# Shaping a nanobody against a DUF433 protein

The target is a DUF433 domain-containing protein from a Gemmataceae bacterium, and the sequence used here may be just one domain of it.

Target sequence: MPERVEYEYLKPKRGSSYRQLCVNGRIRAEILYRKTIGLEPQSPAEVAQDYGLPIEAVLEAIHYCEHNQEVLEADRAMESASIRAHGLDRWPHAPKDYRPDP

The binder is a nanobody of 121 residues, with three binding loops, CDR1 to CDR3, on a supporting framework.

Starting binder: EVQLVESGGGLVQPGGSLRLSCAASGRTDYTAASGWFRQAPGKGRELVASILVYDGRTYYPDSVEGRFTISRDNAKRMVYLQMNSLRAEDTAVYYCAALVIDYSDKITTYWGQGTQVTVSS

Here is the predicted structure of the unmutated complex.
Amino acid sequence: MPERVEYEYLKPKRGSSYRQLCVNGRIRAEILYRKTIGLEPQSPAEVAQDYGLPIEAVLEAIHYCEHNQEVLEADRAMESASIRAHGLDRWPHAPKDYRPDP
Amino acid sequence: EVQLVESGGGLVQPGGSLRLSCAASGRTDYTAASGWFRQAPGKGRELVASILVYDGRTYYPDSVEGRFTISRDNAKRMVYLQMNSLRAEDTAVYYCAALVIDYSDKITTYWGQGTQVTVSS
């Protein structure tokens, strides 16, 4: 049987095209993780406060993302392919809320 | 929700250059693509550049290809449009746009207020 890390907060999101796990089945783990990296990273505590989550949930999301980069890459590739297939990268679908300023 | 604020527009002579900036704030984490549109007086809105966040692929219509370059700085939450070899027909209000796919997979486009670019002899 494959070895798995037990997760308290991370669960599959029902009906989602994304493969990554989500905190409470809602917030994709990558979204929390990316707030903690880059040139102006937030601490896990700051991210937890911003999202109204226990810090343990944010730490779990970070750990998951660090150990499952291939899943994250597959999700982002799928997202980009979907955008290209629907022509959204050229915005041929008129944006629904576009308007020139009065 | 994402807020976008453009800057860097102005008056420039034909053949000149301008660099537009777009500062993003709010829930920028879900942004899947960024773009620049323009609208000349009496005309419809036109896409002039877009960039996919994940792979950095860009798109330009023939009218600006080779002259305009879109780029992103994710850490600063900035999107740029470098416009070179400007022509009178580039005169328009330029709008920054963000295509967002949220955690419920809903697609929404957010717009800035626009910045005027005028190319005149």
């Amino acid at each position: 049987m494959p070895e798995r890390v037990e997760y308290e907060y991370l669960k599959p999101k029902r009906g989602s095209s994304y493969r990554q796990l989500c905190v409470n089945g809602r917030i994709r783990a990558e979204i929390l993780y990316r707030k903690t990296i880059g040139l102006e990273p937030q601490s896990p505590a700051e991210v937890a406060q911003d999202y109204g989550l226990p810090i343990e949930a944010v730490l779990e999301a970070i750990h998951y993302c660090e150990h499952n980069q291939e899943v994250l890459e597959a999700d982002r590739a799928m997202e980009s392919a979907s955008i290209r297939a629907h022509g959204l990268d050229r915005w041929p679908h008129a944006p629904k809320d576009y308007r020139p300023d009065p | 929700e994402v807020q976008l604020v453009e800057s860097g527009g102005g008056l420039v002579q034909p053949g000149g250059s301008l660099r537009l900036s777009c500062a993003a704030s709010g829930r920028t984490d879900y942004t899947a693509a960024s773009g620049w549109f323009r609208q000349a007086p009496g005309k419809g809105r036109e896409l002039v550049a877009s960039i996919l966040v994940y792979d950095g692929r860009t798109y330009y219509p023939d009218s600006v290809e080779g002259r305009f370059t879109i780029s992103r700085d994710n850490a600063k939450r900035m999107v740029y449009l470098q416009m070179n070899s400007l022509r009178a027909e580039d005169t328009a209000v330029y709008y920054c746009a963000a295509l967002v796919i949220d955690y419920s997979d809903k697609i929404t486009t957010y717009w800035g207020q626009g910045t005027q670019v005028t190319v005149s002899s």

The site spans helical target residues such as I31, E79 and R84, and loops that include R28 and the stretch from L88 to P100. Numbering is sequential along each chain and follows no antibody scheme. Every structure and binding effect described here is computed, not measured. Each mutant alters the binder and is compared with the running best, initially the starting design.

## 1. R57Y/Y103W

What happens with tyrosine at CDR2 position 57 and tryptophan at CDR3 position 103? The pair is expected to enhance affinity and becomes the running best.

The binder's R57 holds a positive charge near the target's R84, and tyrosine keeps the contact without that repulsion. At 103, a backbone hydrogen bond to target K13 gives way to packing against target I27, a hydrophobic partner suited to tryptophan. Either mutation could account for the gain.

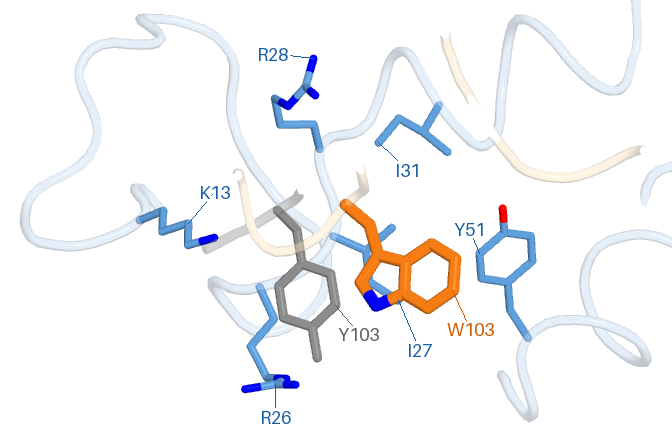
Y103W near target K13, I27 and R28, with the old side chain gray, the new one orange and target residues blue. The close-ups each come from a single predicted structure, whose polar contacts are dashed; some don't hold up in repeat predictions, and the text doesn't count them.

## 2. I101V

Does it matter if this CDR3 side chain loses one carbon? The mutant ranks better, and V101 is carried forward.

Valine still lies against target E79, though the backbone hydrogen bond to target R28 disappears. The binder's W103 now reaches target I31, while its D55 loses a salt bridge to target R84. A smaller residue may let the loop settle differently, but these mixed changes offer no clear explanation.

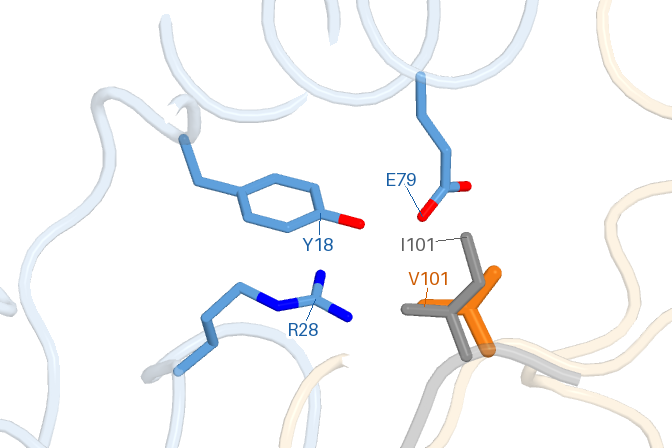
I101V with target Y18, R28 and E79.

## 3. S50N

Can asparagine stand in for serine in CDR2? Affinity is predicted to fall sharply, so S50 stays.

Serine hydrogen-bonds to the backbone of target D89. Asparagine loses that bond and rests against target W91, while the binder's L52 lets go of target D89 and its L99 of target I83 and L88. Both side chains are polar, so the site probably depends on serine's short reach.

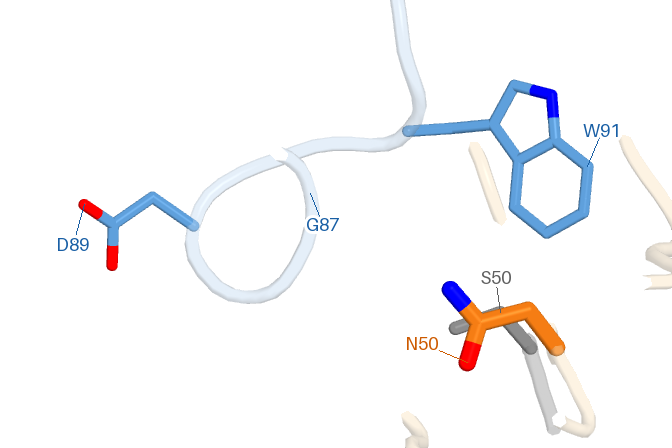
S50N beside target G87, D89 and W91.

## 4. Y59F/L99F

How do phenylalanines fare at CDR2 position 59 and CDR3 position 99? This mutant ranks far worse and is set aside.

The binder's L99 nestles among target I83, L88 and W91, whereas F99 meets target P92 in a shifted pose. F59 loses tyrosine's contact with target R90, and binder S50 loses its hydrogen bond. The rigid ring may not fit leucine's space, though the missing hydroxyl at 59 could also contribute.

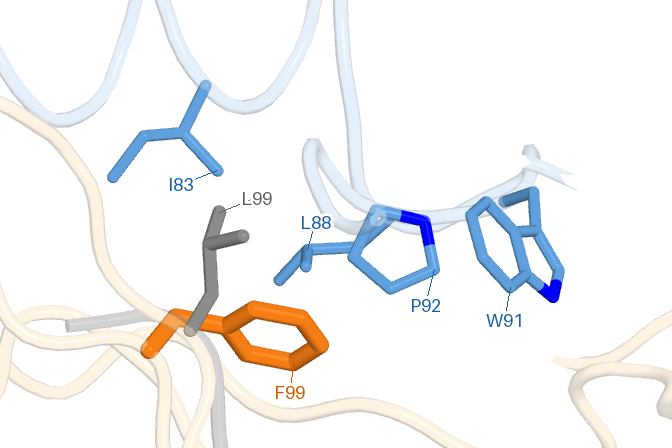
L99F with target I83, L88, W91 and P92.

## 5. Y54D

Would an acid suit this CDR2 position, close to a target arginine? The mutation is expected to reduce affinity greatly, and Y54 is kept.

Tyrosine covers R76, A77 and S80 on a target helix. Aspartate touches only R76 and forms no salt bridge with it. Broad coverage by the ring appears to be worth more here than a nearby opposite charge.

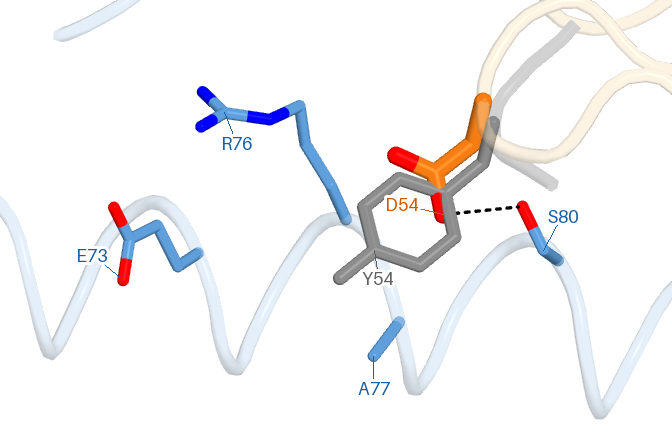
Y54D against target E73, R76, A77 and S80.

## 6. L52Y/Y59F

What if CDR2 gains a tyrosine at 52 and exchanges the one at 59 for phenylalanine? The design ranks much worse, leaving the running best unchanged.

The binder's L52 bridges target R84 and D89, while Y52 meets I83 and R84 and leaves D89. F59 has no lasting contact, and binder L47 and T109 lose interactions with target W91. The grip on that target loop seems to loosen, through either mutation or both.

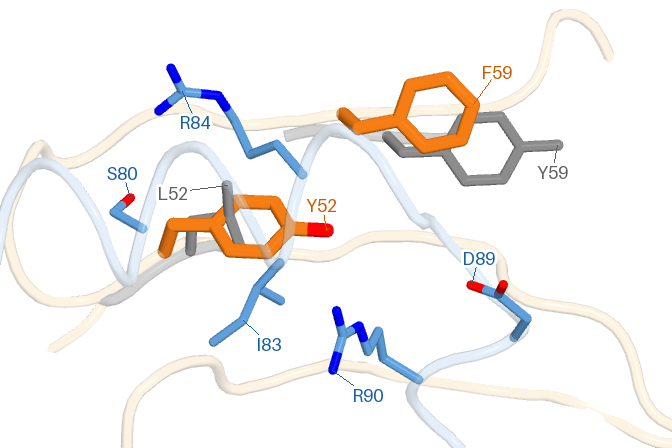
L52Y/Y59F with target I83, R84, D89 and R90.

## 7. Y30R/L52M

How does arginine in CDR1 combine with a flexible methionine at 52? A large drop in affinity is expected, and neither is kept.

The binder's R30 gives up tyrosine's packing against target I31. It forms a salt bridge with target E79 but also approaches the positive target R28, which may offset the attraction. M52 lies along target S80, I83 and R84 and, like Y52, misses D89.

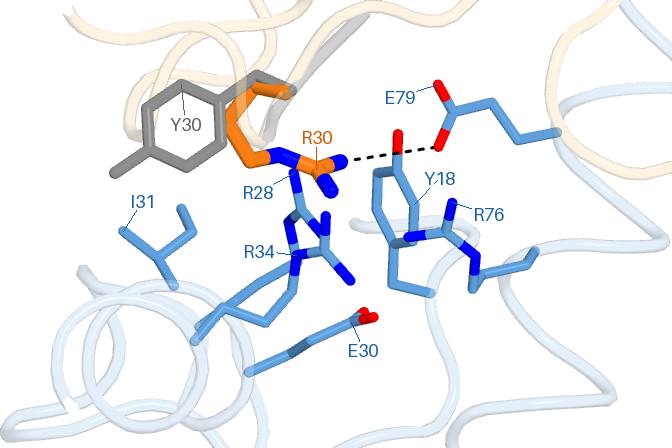
Y30R among target R28, I31 and E79.

## 8. L52F/T109D

What follows from phenylalanine at 52 and aspartate at CDR3 position 109? The pair ranks far below the running best and is dropped.

F52 contacts target S80 and I83 in place of R84 and D89. The binder's T109 both touches and hydrogen-bonds to target W91, whereas D109 only grazes target P95. Every replacement at 52 loses D89, which suggests leucine's shape matters, although none is tested alone.

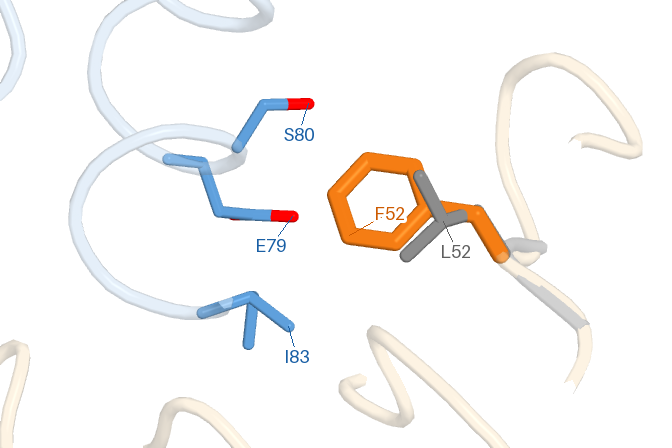
L52F near target E79, S80 and I83, with the old binder overlaid on the new pose.

## 9. Y30T/G35Q

Can CDR1 take a smaller residue at 30 and a larger one at 35? The mutant ranks worse, so the running best stands.

T30 retains only a faint contact with target I31. Q35 adds a hydrogen bond to the backbone of target L88, but the pose moves and the binder's framework residues F37 and L47 lose target W91. Glycine may leave room that this tryptophan needs.

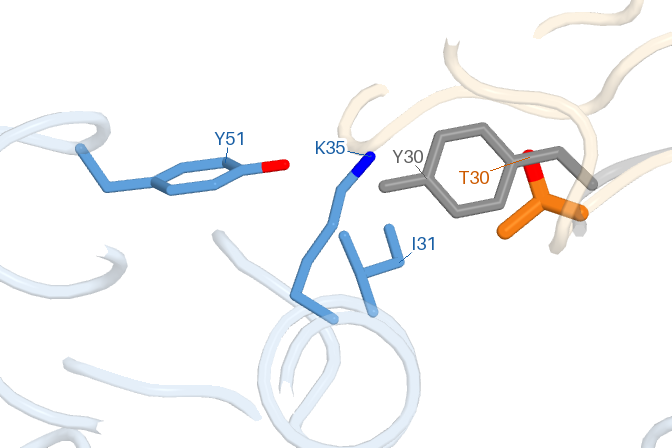
Y30T with target I31, K35 and Y51.

## 10. R27Y/Y54V

What do tyrosine at CDR1 position 27 and valine at 54 bring? They are expected to reduce affinity severely and are not retained.

Replacing binder R27 removes a positive charge that sits near target K35, while valine removes the ring covering target R76, A77 and S80. The mutant yields no reliable pose, so its contacts cannot be interpreted. The result fits that of Y54D, but R27Y may share responsibility.

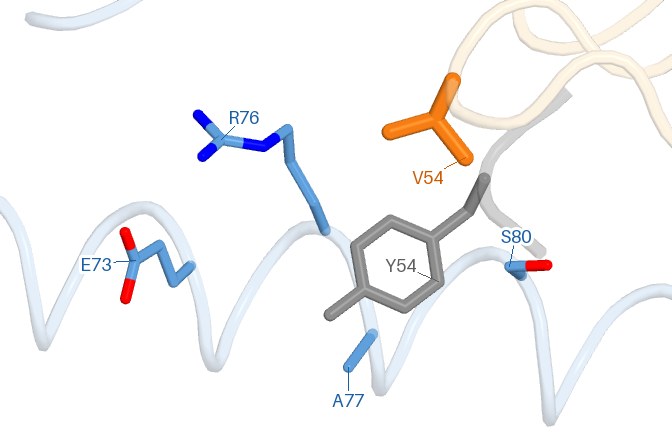
Y54V with target E73, R76, A77 and S80.

## 11. A32G

Does a single methyl group in CDR1 count? Without it the design ranks far worse, and A32 remains.

Alanine and glycine both just brush target E79 and I83, so local contacts do not explain the result. Elsewhere, binder D105 loses a salt bridge to target R28. Glycine's extra backbone freedom might unsettle the loops.

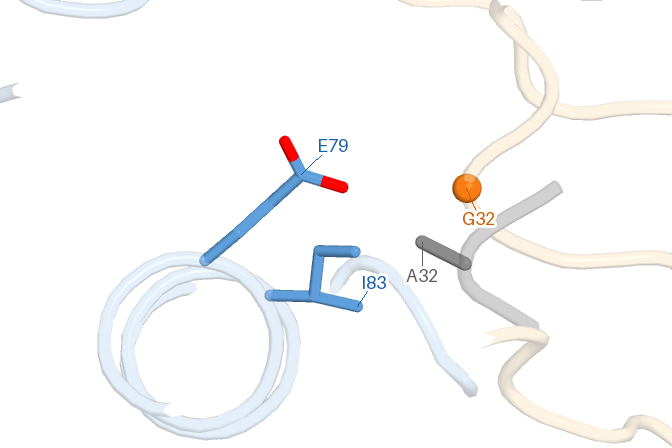
A32G near target E79 and I83.

## 12. Y59E/I107W

How about glutamate at 59 with tryptophan at CDR3 position 107? Predicted affinity declines, and the running best holds.

Glutamate might seem a natural partner for target R90, yet it makes no persistent contact. W107 reaches target S82 and I83, where isoleucine only skims L88. The pose shifts, costing binder L47 its contacts with target R90 and W91, and binder S50 its hydrogen bond. The added packing apparently cannot compensate.

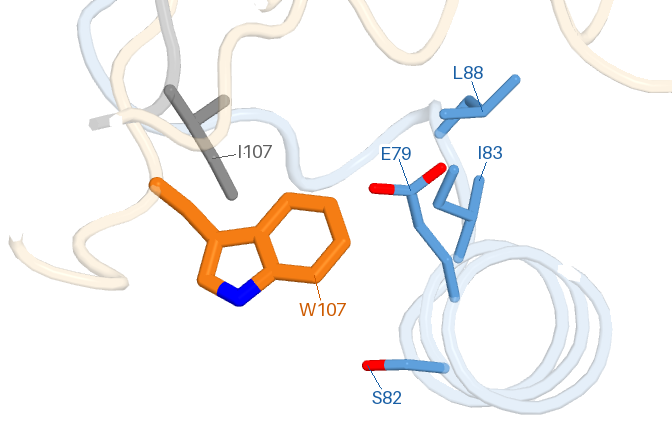
I107W with target E79, S82, I83 and L88.

## 13. Y30F/V101W

What comes of phenylalanine at 30 and tryptophan at 101? This combination ranks much worse and is discarded.

F30 keeps target I31 and adds R34 and K35, while W101 meets target E79 just as valine does. These contacts do not account for the drop. Crowding at 101 would fit the earlier preference for valine over isoleucine, but losing the hydroxyl at 30 could matter too.

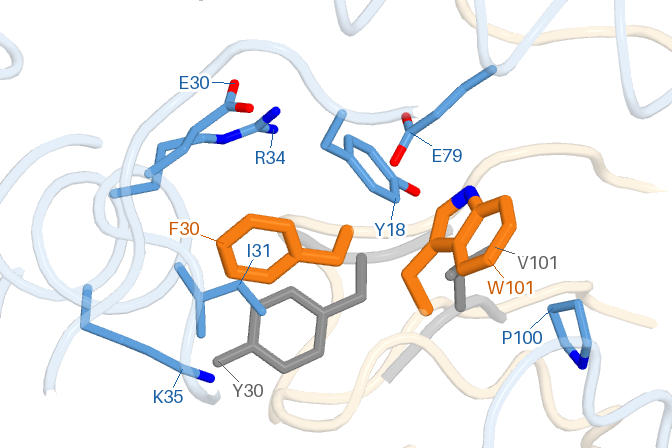
Y30F/V101W with target I31, R34, K35 and E79.

## 14. A33S/S34D

Is there a place for more polarity in CDR1? These mutations are expected to reduce affinity substantially, so both are left behind.

Old and new residues alike make only marginal contact with target W91. Around them, binder L47 loses target W91, binder L52 loses target D89 and binder L99 loses target I83. The effect is probably indirect, perhaps through a disturbed fold near the interface.

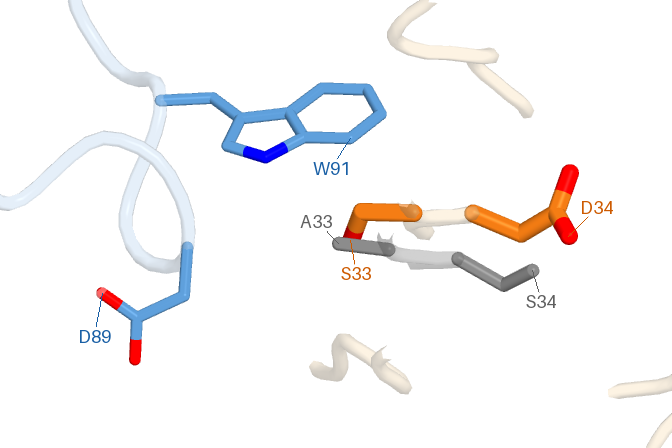
A33S/S34D near target D89 and W91.

## 15. I107L/T108N

What do leucine and asparagine do at these neighboring CDR3 positions? The mutant ranks better and takes over as the running best.

L107 lightly touches target I83 as well as L88, and neither residue at 108 holds a lasting contact. Nearby, binder S104 gains a backbone hydrogen bond to target K13 and binder D105 packs against target R28, while V101 leaves target E79. A subtle reshaping of CDR3 is plausible, though neither mutation can be credited alone.

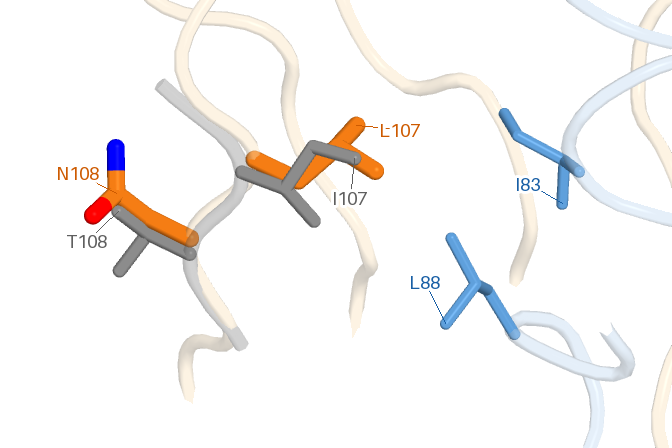
I107L/T108N beside target I83 and L88.

## 16. L99P/T109I

Can CDR3 accommodate proline at 99 and isoleucine at 109? The design ranks far worse, and the running best is retained.

P99 keeps target W91 but loses I83 and L88. Isoleucine lacks threonine's hydroxyl, and both the hydrogen bond and the packing between position 109 and target W91 disappear. The binder's framework R45 also loses target P95 and K96. Together these losses probably weaken the hold on the target loop.

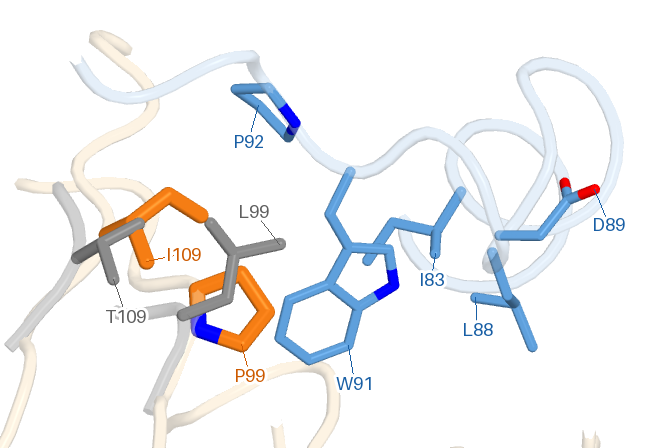
L99P/T109I with target I83, L88, W91 and P92.

## What the predictions favor

The overall best is mutant 15, carrying R57Y/I101V/Y103W/I107L/T108N. It ranks far better than the start, and its interface is predicted with confidence.

Final binder: EVQLVESGGGLVQPGGSLRLSCAASGRTDYTAASGWFRQAPGKGRELVASILVYDGYTYYPDSVEGRFTISRDNAKRMVYLQMNSLRAEDTAVYYCAALVVDWSDKLNTYWGQGTQVTVSS

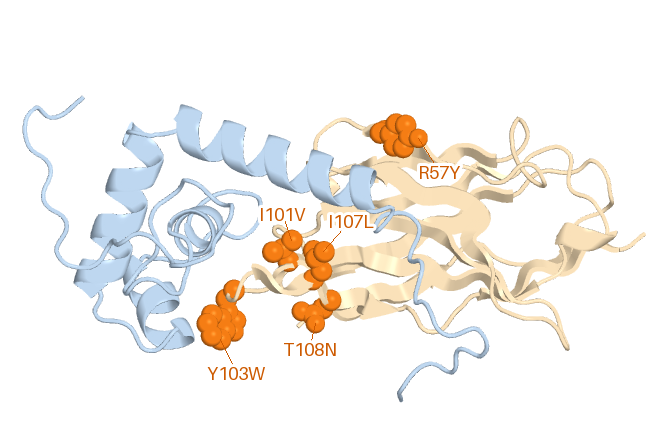
The final complex, with the target pale blue, the binder pale orange and side chains that differ from the start as orange spheres.

The predictions favor a close fit around the target loop from L88 to W91. The binder's F37, L47, L99 and T109 surround target W91, with threonine supplying a hydrogen bond. A short serine at binder position 50 bonds to the target's D89 backbone, leucine at 52 spans target R84 and D89, and tyrosine at 59 meets target R90. Farther along, the binder's framework R45, Y95 and W111 contact target Y98.

On the target helices, the favored binder residues are tyrosines: Y54 over E73 to S80, Y57 against R84 and Y30 against I31. In CDR3, the best design combines a small V101, an aromatic W103 against target I27, an acidic D105 paired with target K13 and R28, and L107 with N108.

The results argue against enlarging binder position 50, shrinking 54, putting glycine at 32 or adding charge merely because an opposite charge is near. Replacing L52, Y59, L99 or T109 also looks unfavorable, though that evidence comes from paired mutations. Above all, new contacts are not predicted to pay when they come at the cost of the hold on target D89 to W91.